Tuning a minibinder against a gamma-butyrobetaine hydroxylase-like domain

The surface our binder covers is a patch of strands and proline-bearing loops, with a tryptophan supplied by a helix. It belongs to a gamma-butyrobetaine hydroxylase-like N-terminal domain-containing protein from Planctomycetota. Every structure and outcome here is a computer model's prediction, and none is a laboratory measurement.

Here is the target: MPPALSPDARPGDAGPPTAVRVHGAERVLELEWPDLSAQVPFRALRLACPCAVCVSETTGRRLLDPATVPETIAPQEVALAGNYALRVTWQGGHDTGLFTWRYLREIAAAAHAA

And here is the starting minibinder, 91 residues long: GALPYSRIEVEFAAMLVLNLVDEVYRRRGREAALRMARELIRRYREGDLDYLRWIRRFYRIDAPDSEEFLREAFRLVAEGARRRLEALERQ

Here is the predicted structure of the unmutated complex.
């Protein structure tokens, strides 16, 4: 089949990563884009959860107390939410976080710079 | 589990291929998207794993290349292509 699109038709930094990998032993989520590669610690991802339990909808302030998140926090499940986000279910039961591709890129960029 | 890859890796790789069908719809229209969806379904029915390898290589999708991974990813691709085909035929 001739290609319907050129190989350069993929979205830029606003689109999904080219790879998502869960590394349980290293406790990191690996995220790859053509121009950015990052390994985001599970704890950093948990602390960045954008849901209404973790972040005030009216002020944008972080409600989640870092002291309540163990160093050993890990996902129970990482799943797709449609084609626009990851849903992460955490050990311990927290499951309301949707991480859009744009937000994951912001998290990955911060982790890469560290 | 026991697999050399996680379930999200398979689902994500399949999603990236299905996003190409959606992009074909946006750039080339309904008939082009229908043709791509039908081709994906046909190649899956034929067991043509090399076709999926070629798409992934051509569009630079970074995913495991094992036969087991490709078979699972292609199953999800065909399932999603079928849903797209049905939705487009109702238009």
């Amino acid at each position: 089949m001739p290609p319907a699109l050129s190989p350069d038709a993929r979205p830029g930094d606003a689109g999904p990563p080219t790879a998502v990998r869960v590394h349980g032993a290293e406790r990191v989520l690996e995220l790859e884009w053509p121009d950015l590669s990052a390994q985001v610690p599970f704890r950093a991802l948990r602390l960045a959860c954008p849901c209404a339990v973790c972040v005030s909808e009216t002020t944008g302030r972080r409600l989640l107390d870092p002291a309540t998140v163990p160093e050993t926090i890990a996902p129970q499940e990482v799943a797709l939410a449609g084609n626009y986000a990851l849903r992460v279910t955490w050990q311990g039961g927290h499951d309301t976080g949707l991480f859009t591709w744009r937000y994951l890129r912001e998290i990955a960029a911060a982790a890469h710079a560290a | 589990g026991a697999l050399p890859y996680s379930r999200i890796e398979v689902e994500f790789a399949a999603m990236l291929v299905l996003n190409l069908v959606d992009e074909v719809y946006r750039r080339r229209g309904r008939e082009a998207a229908l043709r791509m969806a039908r081709e994906l379904i046909r190649r899956y029915r034929e067991g043509d794993l090399d076709y999926l390898r070629w798409i992934r290589r051509f569009y630079r999708i970074d995913a495991p290349d094992s036969e087991e991974f490709l078979r699972e990813a292609f199953r999800l691709v065909a399932e999603g292509a079928r849903r797209r085909l049905e939705a487009l035929e109702r238009q």

At the outset, the binder's first helix lays Ile8, Glu9, Phe12, Met15 and Leu16 across this patch, while residues further along, mostly in the first and third helices, meet the target's N-terminal tail. A script chooses the swaps, always in the binder, and each trial is compared with the best design so far, the incumbent.

Trial 1 is p.Phe12Leu + p.Leu16Val + p.Arg27Glu, and it is predicted to bind far worse. In the starting design, Phe12 covers target Pro16 through Val20 and Trp101, Leu16 meets target Pro16 and Thr18, and Arg27 lies against the tail. The variant has no reliable placement on the target, so we cannot tell which change matters.

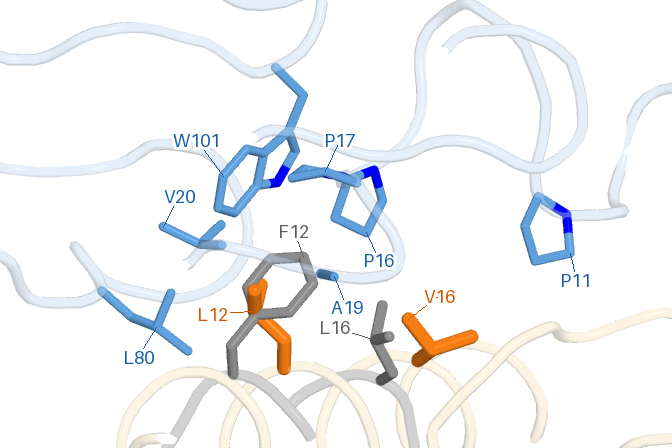
Binder p.Phe12Leu and p.Leu16Val near target Pro16, Val20 and Trp101, with old side chains gray, new ones orange and target residues blue. Each close-up shows one of several predicted models, with close polar atoms joined by dashes; a bond that most other predictions lack is treated as absent in the text.

Trial 2, p.Ser6Lys + p.Phe12Leu + p.Trp54Glu, is expected to enhance affinity and becomes the incumbent. Leu12 keeps target Pro17, Ala19 and Val20, a smaller footprint than the ring's. Glu54, in the third helix, gives up the tryptophan's contact with target Pro3, and Lys6 finds no steady partner. Leucine evidently suits this greasy spot, but lost contacts hardly explain a gain, and the credit stays shared.

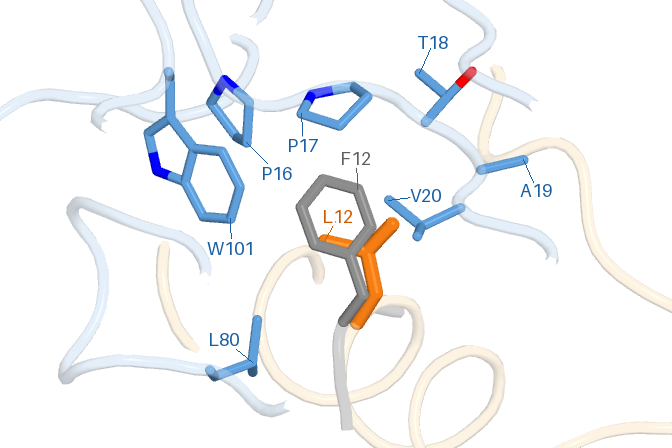
Binder p.Phe12Leu beside target Pro17, Ala19, Val20 and Trp101.

For trial 3, p.Leu12Thr + p.Leu16Thr, the predicted effect is strongly negative. The binder's leucines cover target Pro16 through Val20 between them, and with threonines the model cannot settle on a complex. Shorter, hydroxyl-bearing side chains probably make a poor cover for this largely nonpolar stretch.

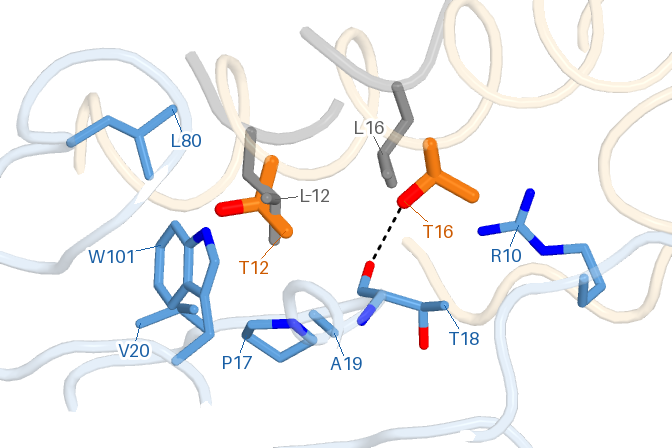
Binder p.Leu12Thr and p.Leu16Thr near target Pro17, Thr18 and Val20.

Trial 4 brings p.Ile8Met + p.Glu9Asp + p.Asp22Trp, a much poorer predicted binder. In the incumbent, Ile8 nestles among target Val78, Ala79, Leu80 and Leu86, Glu9 rests on target Arg21, and Asp22 has no regular partner. No convincing arrangement survives. Methionine may fit that hydrophobic cluster less snugly, or aspartate may be too short.

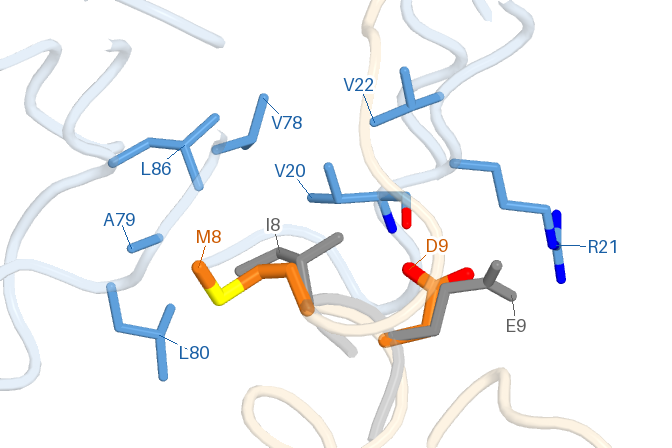
Binder p.Ile8Met and p.Glu9Asp, laid onto the earlier pose, near target Arg21, Val78 and Leu86.

Trial 5, p.Ile8Asn + p.Asp62Gln, is expected to reduce affinity sharply. The binding mode becomes uncertain. Asparagine would bring a polar amide into the same hydrophobic cluster, while glutamine removes the charge behind binder Asp62's salt bridge to target Arg21. Either could be costly.

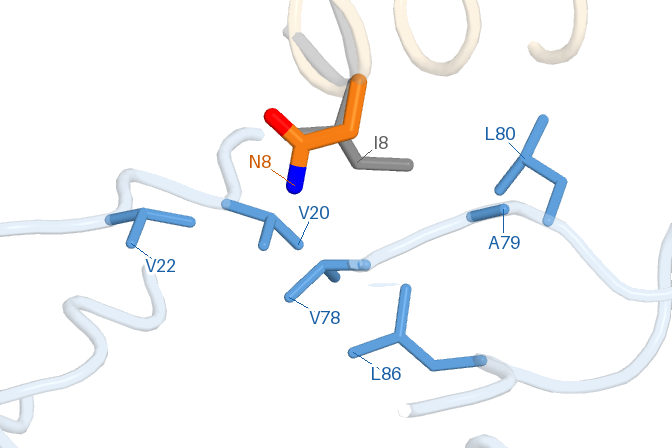
Binder p.Ile8Asn, laid onto the earlier pose, near target Val78, Leu80 and Leu86.

With p.Leu12Trp + p.Glu23Phe + p.Arg27Trp, trial 6 is predicted to bind much worse. The model offers no trustworthy complex. Of these binder positions, only 12 holds a steady contact in the incumbent, so tryptophan crowding target Pro17, Ala19 and Val20 is a reasonable suspicion.

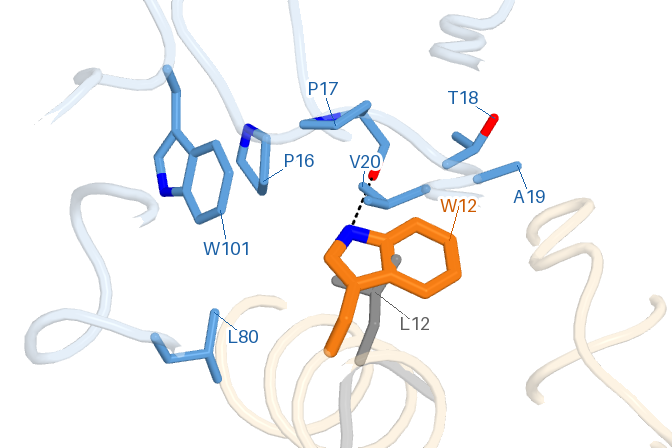
Binder p.Leu12Trp near target Pro17, Ala19, Val20 and Trp101.

Trial 7 is p.Glu23Phe + p.Arg27Ser, and its predicted effect is negative. Neither position, both late in the first helix, holds the target steadily before or after. The binder shifts its seating, but the contacts do not tell us why.

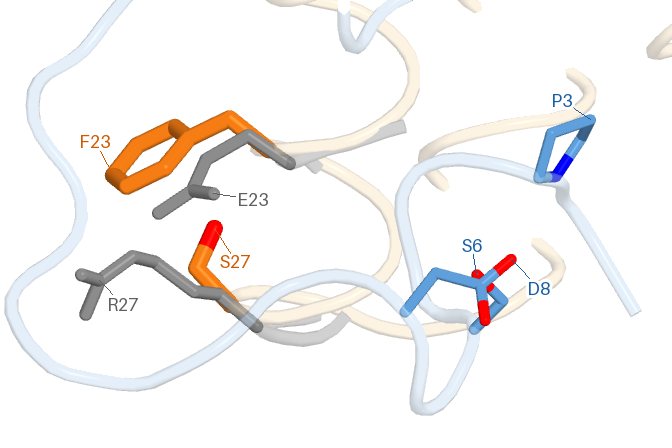
Binder p.Glu23Phe and p.Arg27Ser with target Pro3, Ser6 and Asp8.

Trial 8, p.Glu11Gln + p.Leu12Tyr + p.Arg60Lys, gives a poorer predicted binder. Tyr12 hydrogen-bonds to the backbone of target Pro17 and adds target Leu80 and Trp101 to its contacts. Gln11 only grazes Leu80, where glutamate packed, and Lys60 brushes target Thr18, where arginine sat near the like charge of target Arg10. Although binder Asp62 gains contacts, binder Ile8 loses target Leu86 and binder Met15 loses target Pro16. The larger ring may gain its contacts at its neighbours' expense.

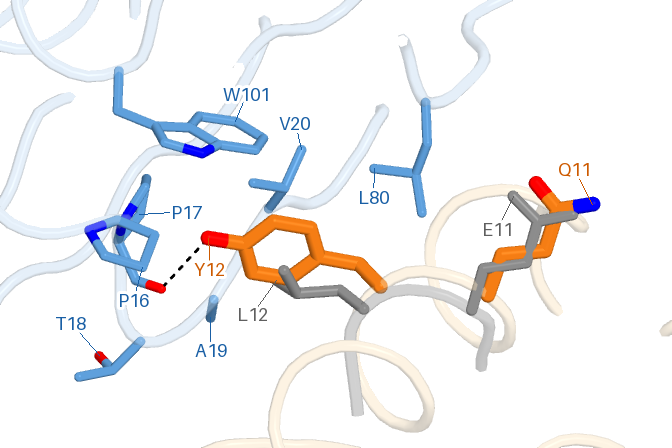
Binder p.Leu12Tyr and p.Glu11Gln near target Pro17, Leu80 and Trp101.

In trial 9, p.Leu16Ala + p.Ile61Leu is expected to reduce affinity greatly. Binder Leu16 normally lies against target Pro16 and Thr18, which loop residue Ile61 only skims. The variant cannot be placed with confidence, perhaps because alanine leaves too little side chain to cover this edge.

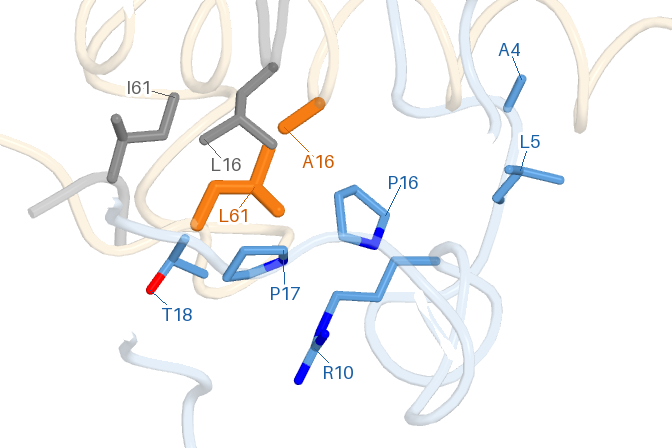
Binder p.Leu16Ala and p.Ile61Leu near target Pro16 and Thr18.

Trial 10, p.Leu16Val + p.Arg28Glu, is predicted to bind better and takes over as incumbent. Val16 keeps target Thr18 but releases Pro16, and position 28 has no steady contact either way. Binder Glu9 gains a hydrogen bond to the backbone of target Val22, Leu12 reaches target Trp101, and Ile61 settles on target Thr18. Meanwhile binder Glu11 leaves target Leu80, and Asp62 loses its salt bridge. Valine may let the helix seat differently. Both Leu12 and Val16 also appeared in trial 1, so that result probably reflects Glu27 or the different background.

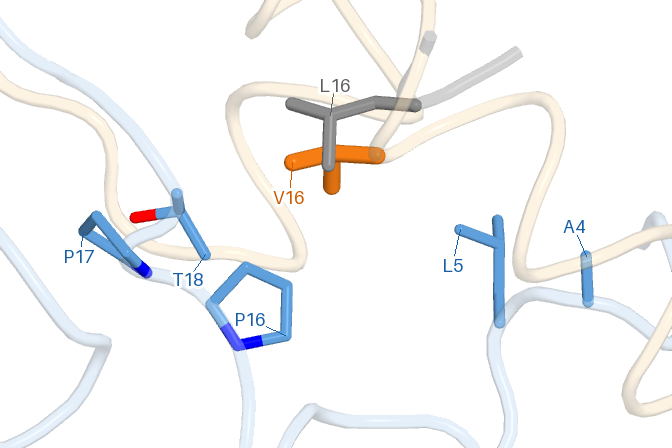
Binder p.Leu16Val beside target Pro16, Pro17 and Thr18.

Trial 11 tries p.Tyr5Met + p.Met36Trp, with a heavily negative predicted effect. Neither the early loop position nor the one in the second helix steadily touches the target in the incumbent, yet the variant has no dependable docking. The contacts leave this unexplained.

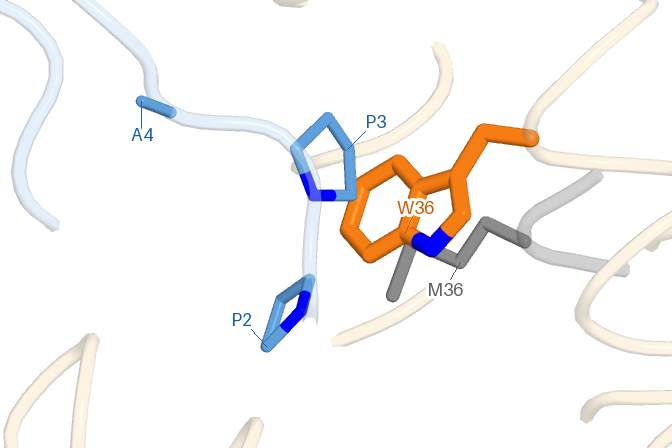
Binder p.Met36Trp with target Pro2, Pro3 and Ala4.

Trial 12, p.Arg56Met + p.Phe58Glu + p.Asp62Gly, is a far better predicted binder and our new incumbent. The binder shifts. Glu58 gives up phenylalanine's hold on the target's tail, binder Arg27 leaves target Asp8, and Leu12 leaves target Thr18. Position 56 has no steady partner before or after. Where Asp62 had a backbone hydrogen bond with target Glu32, Gly62 pairs backbone to backbone with target Thr18 and hydrogen-bonds to target Arg21. Binder Arg60 also gains a backbone hydrogen bond to Thr18. Glycine's flexibility plausibly lets the loop lie along the strand, though no swap is isolated here.

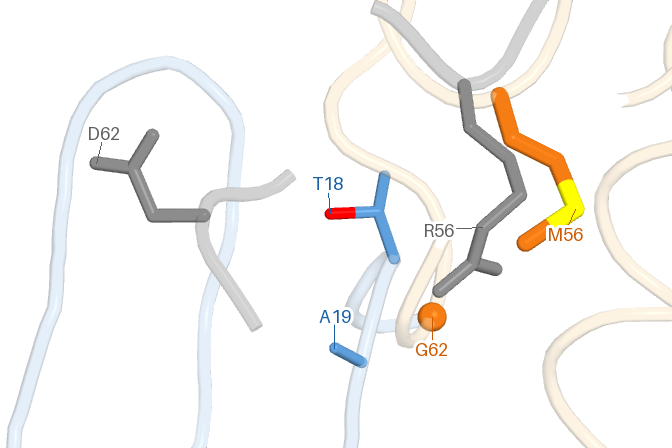
Binder p.Asp62Gly and p.Arg56Met near target Thr18 and Ala19, with the old binder laid onto the new pose.

Trial 13, p.Tyr25Phe + p.Arg82Asp, leaves predicted affinity essentially unchanged, and the incumbent stays. These positions, in the first and fourth helices, make no lasting target contact in either design, which fits a neutral result.

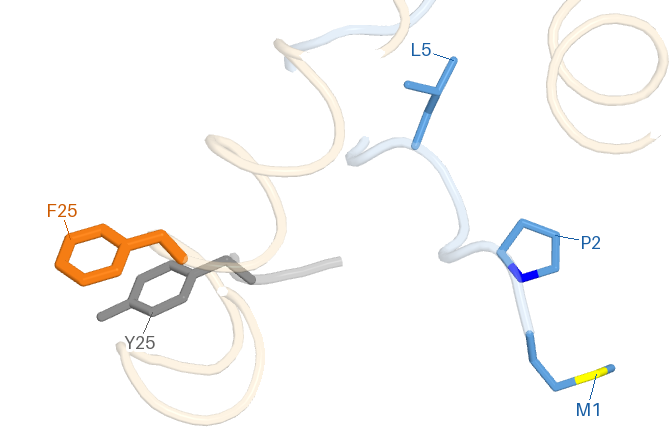
Binder p.Tyr25Phe with target Met1, Pro2 and Leu5.

Trial 14 is p.Glu9Gln + p.Leu88Arg, predicted to bind far worse. Glu9 lies against target Val20 and Arg21 and hydrogen-bonds to the backbone of Val22, whereas Gln9 loses that bond and only brushes the strand. Binder Leu12 loses target Trp101 and Gly62 loses target Arg21, although Glu23 and Arg27 pick up target Ala9. Position 88 stays off the interface, so I suspect the missing carboxylate, a strong hydrogen-bond acceptor well suited to a site beside arginine.

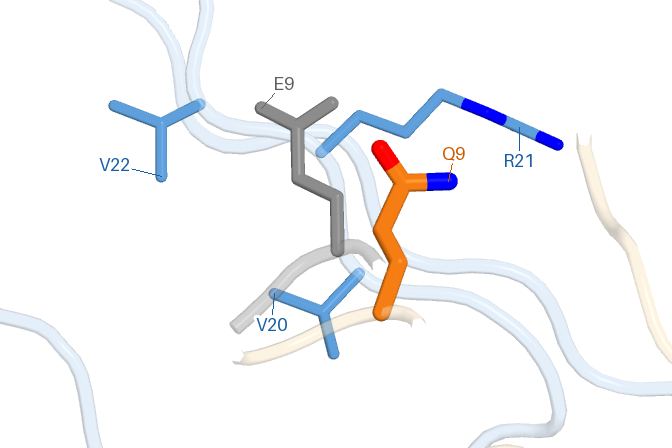
Binder p.Glu9Gln beside target Val20, Arg21 and Val22.

For trial 15, p.Met15Arg + p.Arg26Lys + p.Ala87Asp, the expectation is reduced affinity. Met15 touches target Pro16, Leu80, Asn83 and Trp101. Arginine keeps Leu80 and Asn83 and adds hydrogen bonds to Asn83 and the backbone of target Gly82, but abandons Pro16 and Trp101. The binder moves, and its Leu12 also loses Trp101. The other swaps make no steady contact, suggesting that the new polar bonds cannot repay the lost hydrophobic packing.

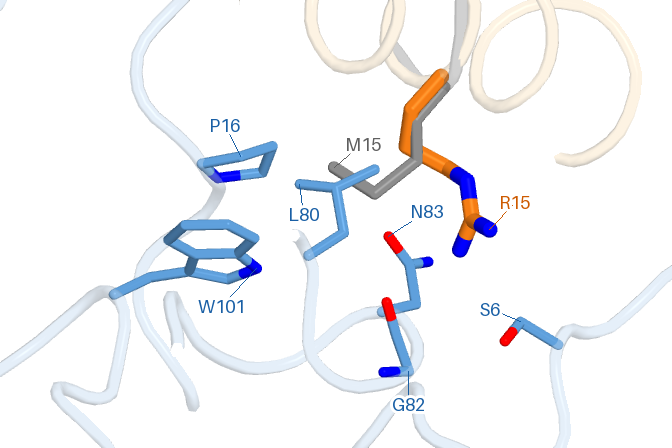
Binder p.Met15Arg near target Leu80, Gly82, Asn83 and Trp101.

Trial 16, p.Leu12Lys + p.Ala87Arg, has a strongly negative predicted effect. No credible complex emerges. Binder position 87 is away from the interface, while lysine would carry a charge into leucine's nonpolar seat among target Pro17, Ala19, Val20 and Trp101, the likelier problem.

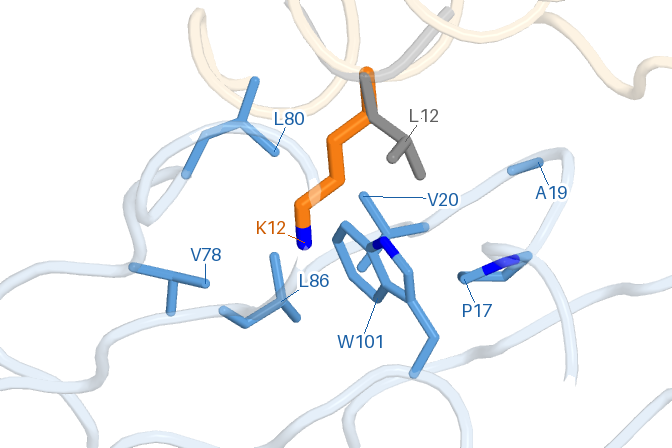
Binder p.Leu12Lys, laid onto the earlier pose, near target Pro17, Val20 and Trp101.

Trial 17 combines p.Ile8Val + p.Glu9Asp + p.Tyr25Trp and is a far poorer predicted binder. Its placement is unresolved. Binder positions 8 and 9 each lose a carbon, which could loosen the fit against target Val78 and Leu86 and put the backbone of target Val22 out of reach. Tyr25 has no steady contact to lose.

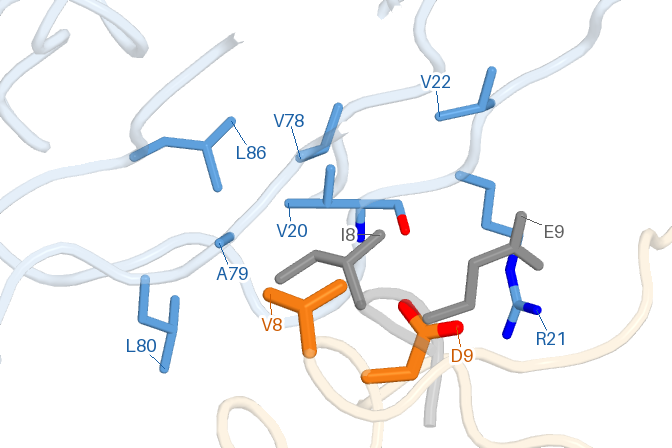
Binder p.Ile8Val and p.Glu9Asp near target Arg21, Val22, Val78 and Leu86.

Trial 18, p.Leu12Ala + p.Met15Ala + p.Arg26His, is expected to reduce affinity severely. The model finds no firm position for the binder. Its Leu12 and Met15 both rest on target Trp101, unlike Arg26, and trimming them to methyl groups probably hollows out the middle of the interface.

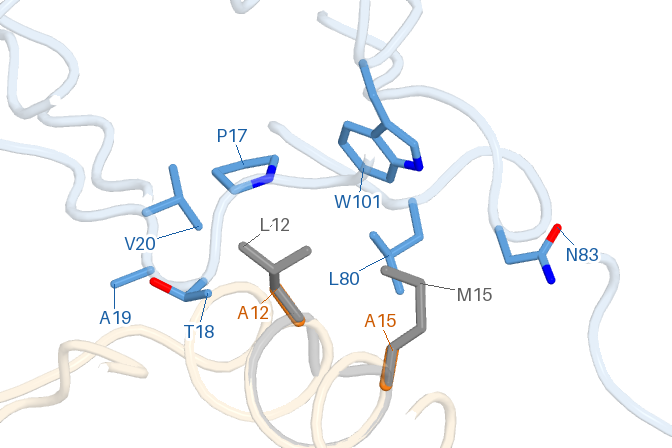
Binder p.Leu12Ala and p.Met15Ala, laid onto the earlier pose, near target Val20, Leu80 and Trp101.

Trial 19 is p.Ile8Tyr + p.Glu9Asp + p.Glu11Leu, and it is predicted to bind much worse. Again the docking is uncertain. Binder Glu11 merely grazes target Leu80, so the likelier causes are a tyrosine too bulky for isoleucine's niche and the shortened acid next to it.

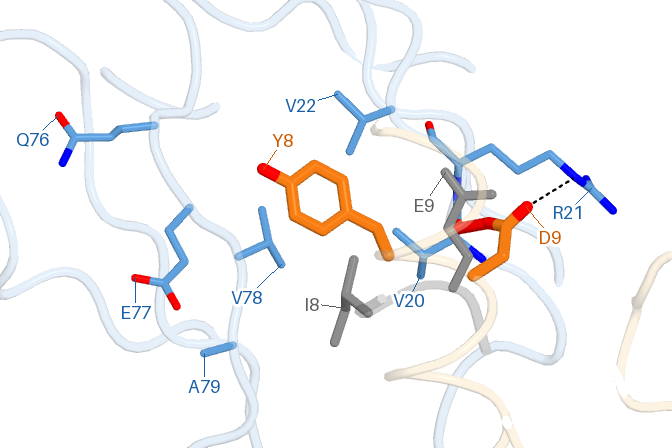
Binder p.Ile8Tyr and p.Glu9Asp near target Arg21, Val22, Val78 and Ala79.

The best design overall comes from trial 12 and carries p.Ser6Lys + p.Phe12Leu + p.Leu16Val + p.Arg28Glu + p.Trp54Glu + p.Arg56Met + p.Phe58Glu + p.Asp62Gly. It is predicted to bind far better than the start, with a confidently modelled interface in which binder Lys6 also touches target Val22 and binder Arg60 touches target Pro34.

Here is its sequence: GALPYKRIEVELAAMVVLNLVDEVYRREGREAALRMARELIRRYREGDLDYLREIMREYRIGAPDSEEFLREAFRLVAEGARRRLEALERQ

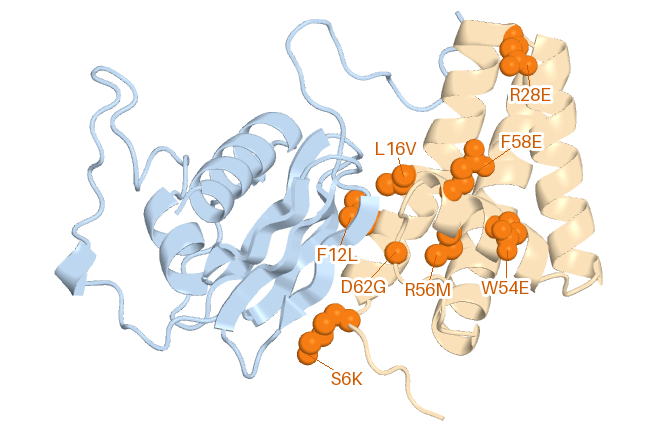
The final complex, with the target pale blue, the binder pale orange and side chains that differ from the start as orange spheres.

So what does this target want? Remembering that the swaps always come in groups, the predictions favor a helix of medium-sized hydrophobic side chains: Ile8 against target Val78 to Leu80 and Leu86, Leu12 over target Pro17, Ala19, Val20 and Trp101, Met15 between target Pro16, Leu80 and Trp101, and Val16 on target Thr18. They favor a full-length glutamate at binder position 9, reaching the backbone of target Val22, and a loop whose Arg60 and Gly62 make backbone hydrogen bonds along the same strand. Aromatic contacts with the target's tail appear dispensable.

The predictions argue against replacing binder Ile8 or Glu9, even conservatively, against tiny, polar, charged or very bulky residues at 12, against arginine or alanine at 15, and against threonine or alanine at 16. Here they favor a close hydrophobic fit edged with backbone hydrogen bonds.